# Tuning a nanobody against a Colwellia PDZ domain protein

The target is a PDZ domain-containing protein from an unclassified Colwellia, and its sequence here may be just one domain. The site spans a lysine-rich stretch, a neighboring hydrophobic patch and a surface loop.

Target sequence: MQYRKKLVILLFVLFSVNSFAGDKKIKIGVTWDYTASGFFSPEVDELIVNKVIANSPAEKAGLKVGDKVLSLEGCNIPGCPASKVKGYLKSDSGTELHLVIENNKGVVENLMITVG

Starting nanobody: QVQLQESGGGLVQAGGSLRLSCAVSGSISSIKDMDWYRQAPGKQRELVASLFVGIGTDYADSVKGRFTITRDNAKNTVYLQMNSLKPEDTAVYYCHADDGFDSVYVGEDEYWGQGTQVTVSS

Predicted structure:
Amino acid sequence: MQYRKKLVILLFVLFSVNSFAGDKKIKIGVTWDYTASGFFSPEVDELIVNKVIANSPAEKAGLKVGDKVLSLEGCNIPGCPASKVKGYLKSDSGTELHLVIENNKGVVENLMITVG
Amino acid sequence: QVQLQESGGGLVQAGGSLRLSCAVSGSISSIKDMDWYRQAPGKQRELVASLFVGIGTDYADSVKGRFTITRDNAKNTVYLQMNSLKPEDTAVYYCHADDGFDSVYVGEDEYWGQGTQVTVSS
Repeated sequence: MQYRKKLVILLFVLFSVNSFAGDKKIKIGVTWDYTASGFFSPEVDELIVNKVIANSPAEKAGLKVGDKVLSLEGCNIPGCPASKVKGYLKSDSGTELHLVIENNKGVVENLMITVG
Repeated sequence: QVQLQESGGGLVQAGGSLRLSCAVSGSISSIKDMDWYRQAPGKQRELVASLFVGIGTDYADSVKGRFTITRDNAKNTVYLQMNSLKPEDTAVYYCHADDGFDSVYVGEDEYWGQGTQVTVSS
């Protein structure tokens, strides 16, 4: 009985943590301006950082407003299928996303975001 | 919050047609993309059709040329027109919506409907 009570309490604690006790958990913490083309199976032409949430995985990785994504997980932009881009950006917590970006000064940088 | 409500499922003979509807309500300004998924018994949920608002559409190979996703912006409704139906199209069909490429908060960047059953008899 005591062991079973401890198990139930542990499960409730784990479940409560996964249910976020009321707080929103940040995934990447980014919004995008983007363009895509091709009515059938669209491809991304441009993917630019619109907002970066403070204390987010994106901010910690060094991503800044106006950064232009040149590659996401080795998928080059322009040209990466929109479905692939969405799949990467909706990755599970703990996924390491590798980006190549061009900043607003034209400098190319390699960044890694750990999805939160 | 966004709510999705599917309708239009049912029983149809092979070779027939159905049109599924997904009514979208709530805080709809954040929705960028609409999709249809399906899940057959004992199988994983699979993407069937996507509508990237303002851009275009994509389809699973198994439904290309037979299924068409469309949107009526005035009614905030997404449709899946399913033609030349086959018994292998039998599944629960789910409407899905998301904020496109944005990835801000866990649990707030995508929404699911409750599903509608489509059964295609041989």

Numbering runs sequentially along each chain rather than following an antibody scheme. All structures and changes in binding are computed, not measured. Mutations are always in the binder, and each variant is built on and compared with the current lead, initially the starting nanobody.

## G56N/Y105W

G56 in CDR2 skims target F39 and P42, while Y105 in CDR3 rests against target K24 and I26. What do larger side chains do here?

Prediction: The variant ranks far lower. W105 adds target K25 to its contacts, but N56 only brushes T35 and A36, and the binder's D35 loses its salt bridge to target K86. Binder F52 and I55 also lose contacts, suggesting that CDR2 shifts.

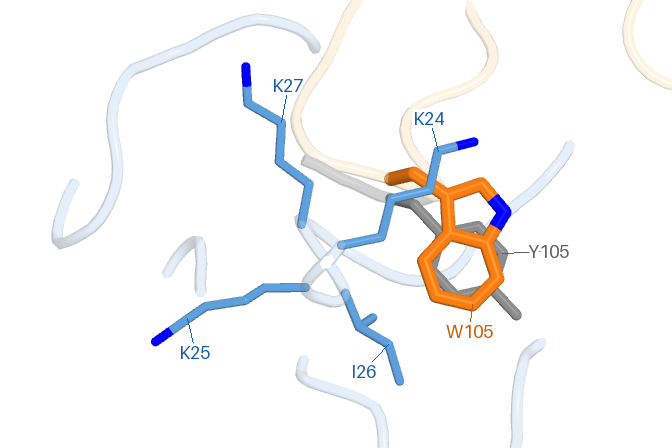
Y105W beside target K24 to K27, with the old side chain gray, the new one orange and target residues blue. Here and below, any dashes link polar atoms that lie close in one sampled model; the discussion ignores those that don't recur across predictions.

## D102S/E110R

In CDR3, D102 touches target T31 and hydrogen-bonds to W32 and K90, while E110 has no lasting contact. How does a more positive loop fare?

Prediction: This variant is predicted to bind better and becomes the current lead. Of those contacts, S102 keeps only the backbone bond to K90. R110 lies along target K90 and hydrogen-bonds to its backbone. Arginine's long reach may explain the gain, though neither mutation is tested alone.

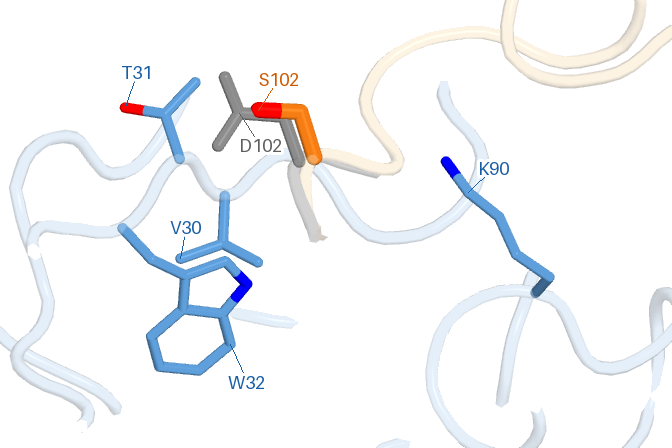
D102S with target V30, T31, W32 and K90.

## F101N/E108N

CDR3's F101 nestles among target W32, Y34, V44, L47, A82, V85, K86 and L89, and E108 forms a salt bridge with target K24. Can asparagine serve at both positions?

Prediction: It is predicted to bind much more weakly. N101 merely grazes target T31, and N108 has no steady partner. A small polar amide is probably a poor filling for a largely hydrophobic pocket, and the lost charge pair may add to the cost.

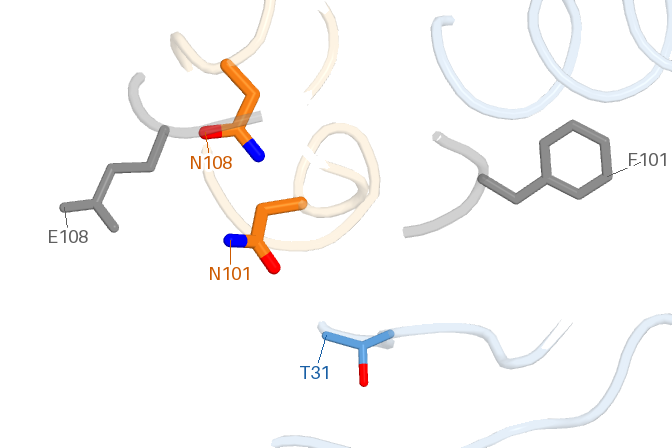
F101N/E108N near target T31, with the old binder laid onto the new pose.

## F101L/V104K

F101 fills that pocket, while V104 in CDR3 touches target I53 and pairs its backbone with K27. What about leucine and lysine?

Prediction: The pair ranks lower. L101 still meets target Y34, V85 and K86, but no longer reaches V44, L47, A82 or L89. K104 preserves the backbone bond and adds target T31. Leucine seems too small for the pocket, although the added positive charge could also count.

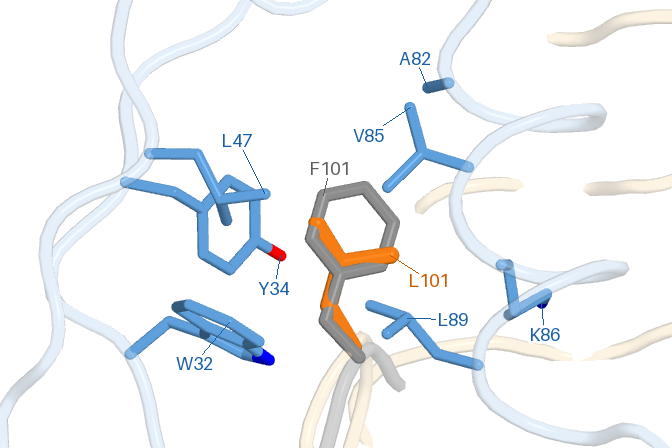
F101L among target W32, Y34, L47, A82, V85, K86 and L89.

## T57L/D109E

T57 in CDR2 makes backbone hydrogen bonds with target F39 and S41. D109 in CDR3 forms a salt bridge with target K27 and a backbone bond to K90. Does extra length matter?

Prediction: The variant is inferior by the score. L57 keeps its backbone bonds and leans on F39, but E109 scarcely meets either lysine. Glutamate has the same charge as aspartate, so geometry may be the problem.

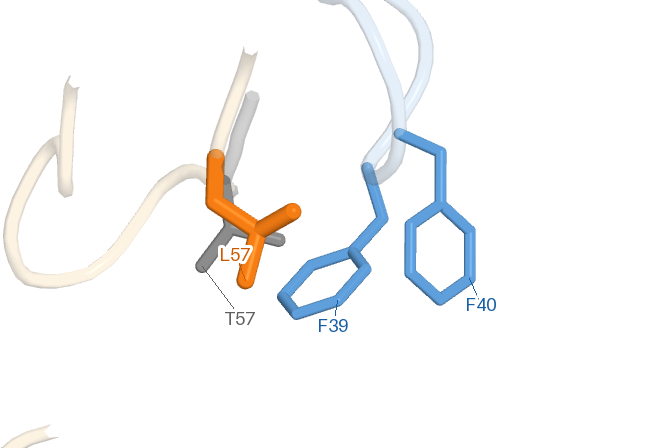
T57L beside target F39 and F40.

## F52N/Y105K

F52 in CDR2 contacts target P42, A82, S83 and K86, and Y105 lies against target K24 and I26. What happens when both rings give way to polar side chains?

Prediction: It is predicted to bind far worse, and the model cannot place it reliably. There are no contacts to interpret, but losing aromatic surface and putting a lysine near target lysines are plausible costs.

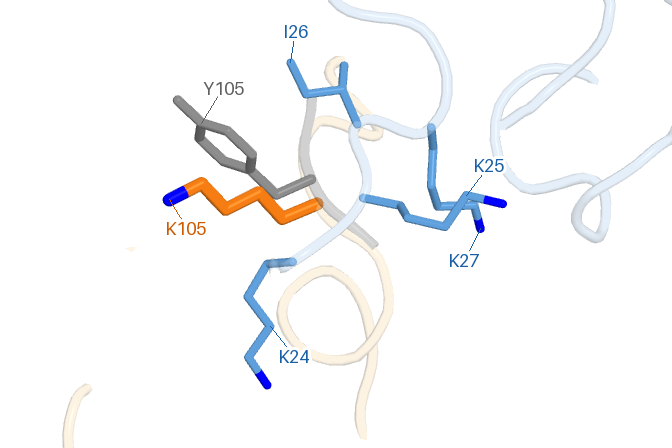
Y105K beside target K24 to K27.

## G56D/D98E

G56 lightly touches target F39. D98 in CDR3 sits against target K86 and K90, forming a salt bridge with K86. How do an added acid and a longer one fare?

Prediction: The variant ranks far lower, with no dependable binding geometry. Position 56 may need glycine's flexibility, or position 98 aspartate's shorter reach, but the two possibilities cannot be separated.

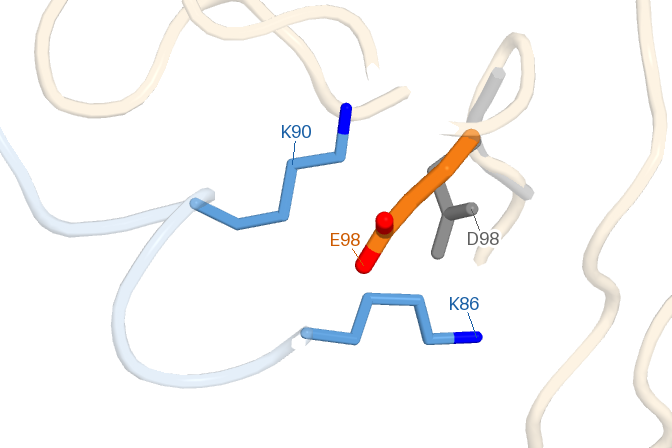
D98E near target K86 and K90, with the variant laid onto the earlier design's pose.

## D33F/D99N

D33 in CDR1 forms a salt bridge with target K86, and D99 in CDR3 forms one with target K90. What follows from neutralizing both?

Prediction: The change is predicted to boost binding, and both mutations join the current lead. F33 rests against K86, while N99 hydrogen-bonds to K90. Lysine has a hydrocarbon stem that can suit a ring, and binder D35 and D98 still pair with K86, so D33's charge may have been dispensable.

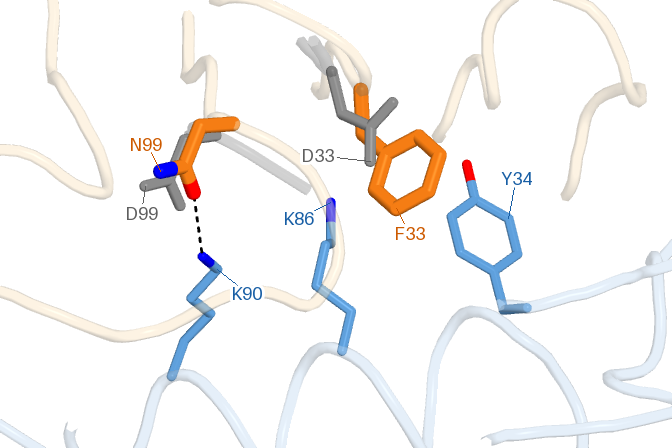
D33F/D99N with target Y34, K86 and K90.

## G100D/Y105E

G100 in CDR3 bonds to target K90 through its backbone, and Y105 covers target K24 and I26. How do acids fare near these lysines?

Prediction: This variant is predicted to bind more weakly. D100 retains the backbone bond and touches target Y34, but E105 only skims K25, I26 and K27. Binder D109 also loses its salt bridge to K27. Opposite charge apparently does not replace the ring's broad contact, though D100 may share responsibility.

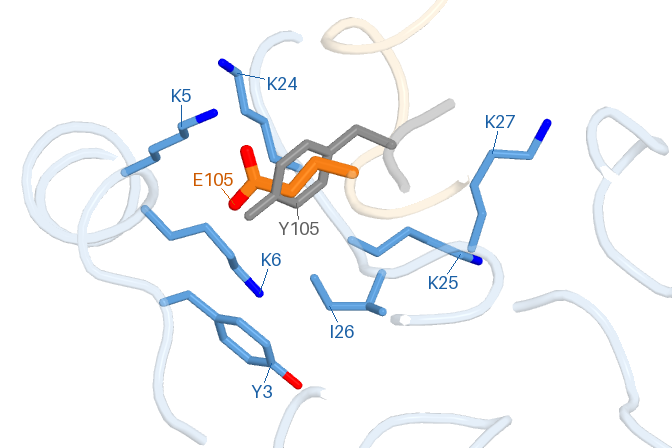
Y105E with target Y3, K5, K6 and K24 to K27.

## T57M/G100W

T57 holds target F39 and S41 through its backbone, as G100 does target K90. What does hydrophobic bulk do at these positions?

Prediction: It is predicted to diminish binding sharply. M57 adds side-chain contact with target F39 and F40, and W100 meets Y34. However, binder positions 99 and 100 lose their hydrogen bonds to K90, and F101 loses target V44. Tryptophan probably distorts the loop beside the pocket.

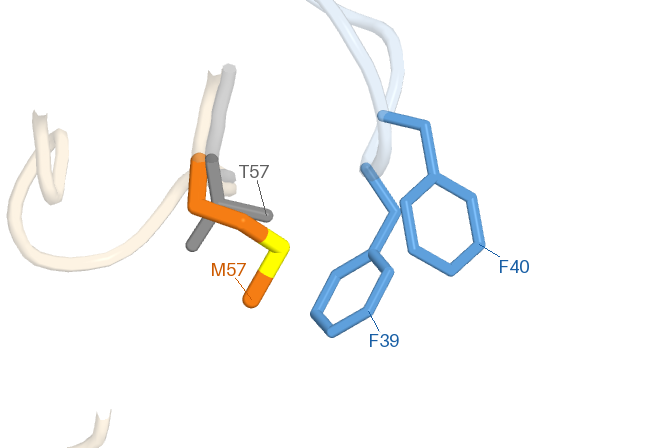
T57M beside target F39 and F40.

## S50D/D98R

S50 in CDR2 just reaches target K86, with which D98 forms a salt bridge. What if the acid moves to position 50 and arginine takes its place?

Prediction: The variant is far inferior by the score. D50 does pair with K86, but R98 puts positive charge close to target K90, and binder N99 and G100 lose their bonds to that lysine. Repulsion is a likely cause.

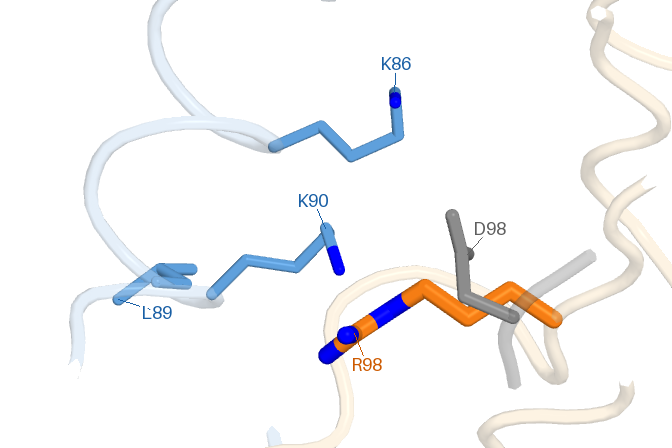
D98R with target K86, L89 and K90.

## G56V/V104R

G56 brushes target F39 and P42, while V104 contacts target I53 and the backbone of K27. What do valine and arginine bring?

Prediction: It ranks much lower. R104 adds contacts with target G29 and T31, but V56 makes little contact, and binder T57 and D58 lose their hydrogen bonds to the target's F39 to S41 loop. Every replacement of G56 has accompanied a large drop, suggesting that CDR2 needs glycine there.

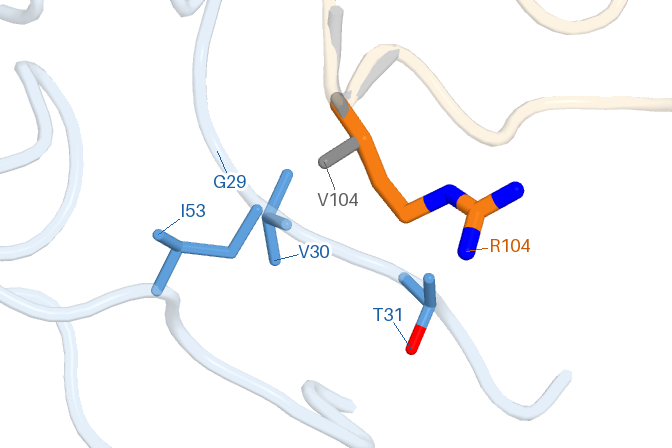
V104R with target G29, V30, T31 and I53.

## D98N/Y105S

D98 pairs with target K86, and Y105 lies on target K24 and I26. Can neutral, polar residues stand in?

Prediction: The variant is predicted to bind far more weakly, and its position on the target is uncertain. Asparagine cannot form a salt bridge and serine offers little surface, so either loss could matter.

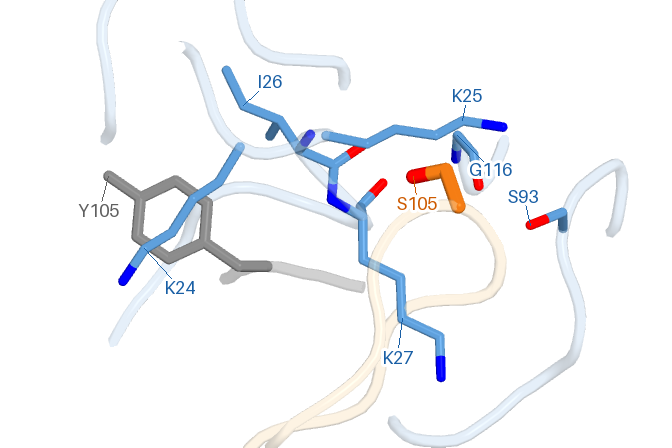
Y105S near target K24 to K27, S93 and G116, with the variant laid onto the earlier design's pose.

## F52G/R110L

F52 sits against target P42, A82 and S83, and R110 hydrogen-bonds to the backbone of target K90. How do glycine and leucine compare?

Prediction: They rank far lower, and no trustworthy complex emerges. Glycine presumably leaves a gap where the ring was, while leucine cannot supply arginine's side-chain hydrogen bond.

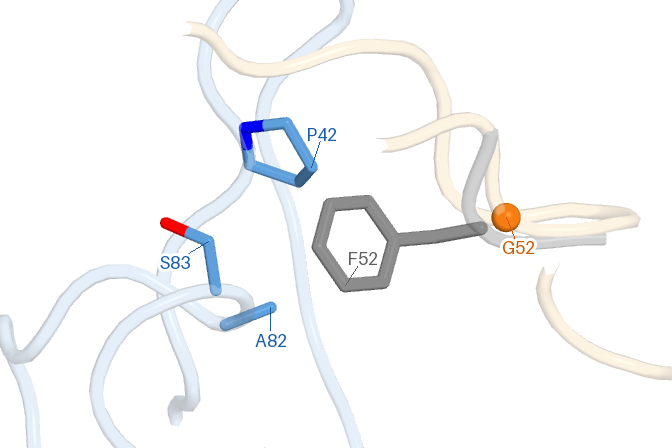
F52G near target P42, A82 and S83.

## F52Y/S103I

F52 contacts target P42, A82 and S83. S103 in CDR3 pairs its backbone with target I28, G29 and V30 and hydrogen-bonds to the backbone of L89. What if one position gains a hydroxyl and the other loses it?

Prediction: The variant is predicted to bind much worse. Y52 keeps P42 and A82 and bonds to the backbone of S83. I103 touches target K90 but loses the serine's hydrogen bonds, and binder D98 loses K86. Isoleucine likely disrupts a tight, polar spot.

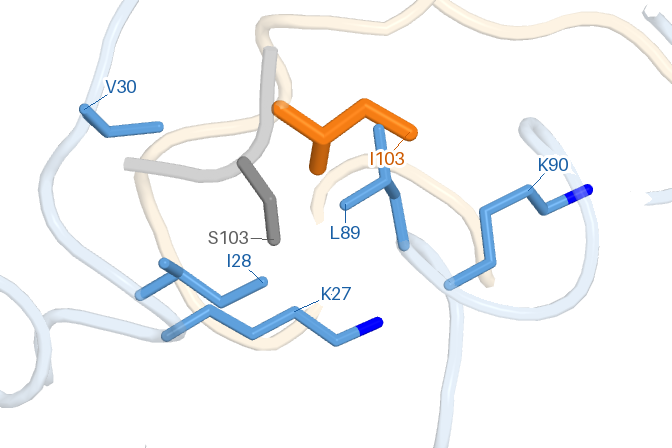
S103I with target K27, I28, V30, L89 and K90.

## S102D/S103T

S102 touches target T31 and bonds to K90, while S103 links target I28, G29 and V30 with L89. What happens with aspartate restored and threonine next door?

Prediction: This variant is predicted to bind more tightly and becomes the current lead. D102 regains its bond to the backbone of target W32. T103 keeps the bonds to G29, V30 and L89, touches K27 and adds a bond to K90, while binder R110 gains a salt bridge with target D92. Threonine may fit because it adds a little bulk while keeping the hydroxyl. Improvements came with both residues at 102, so neither is clearly preferable.

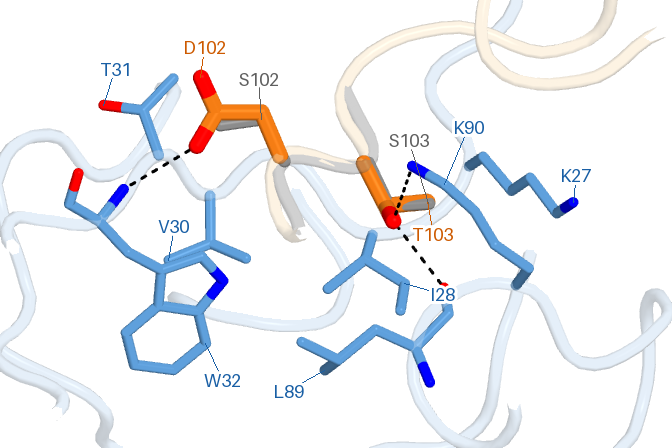
S102D/S103T with target K27, I28, V30, T31, W32, L89 and K90.

## The resulting design

The best design overall carries D33F/D99N/S103T/E110R. It ranks far higher than the start and has a confidently modelled interface.

Final nanobody: QVQLQESGGGLVQAGGSLRLSCAVSGSISSIKFMDWYRQAPGKQRELVASLFVGIGTDYADSVKGRFTITRDNAKNTVYLQMNSLKPEDTAVYYCHADNGFDTVYVGEDRYWGQGTQVTVSS

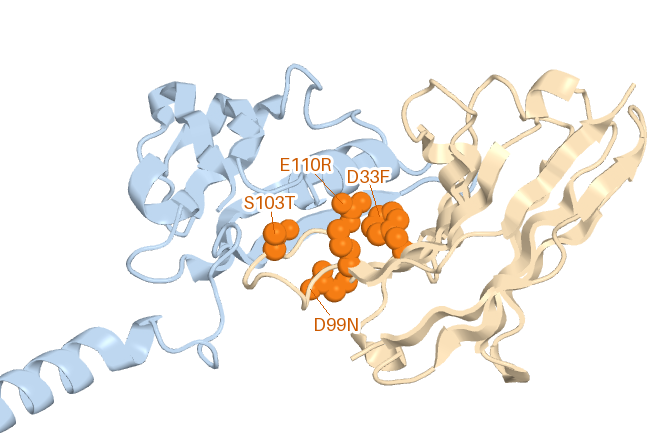
The final complex, with the target pale blue, the binder pale orange and side chains that differ from the start as orange spheres.

## What this target wants

Because mutations came in pairs, preferences at single positions are inferences. The predictions favor a CDR3 that places F101 in the pocket between target W32, Y34, L47 and L89, then runs backbone to backbone along target K25 to V30. That stretch of the binder suits a small hydroxyl-bearing residue at 103, valine at 104 and tyrosine at 105. In CDR2, they favor F52 against target P42 and A82, with T57's backbone bonded to target F39 and S41.

The target's lysines appear to want a mix of partners. K86 takes binder D35, D98 and the ring of F33, while K24 and K27 pair with binder E108 and D109. K90 takes hydrogen bonds from binder N99, G100 and T103, with R110 reaching on to target D92.

The predictions argue against replacing the binder's glycines at 56 and 100, shrinking its aromatic anchors, lengthening its aspartates at 98 and 109, or putting positive charge at 98 or 104. New contacts repeatedly fail to pay off when existing hydrogen bonds and salt bridges are lost.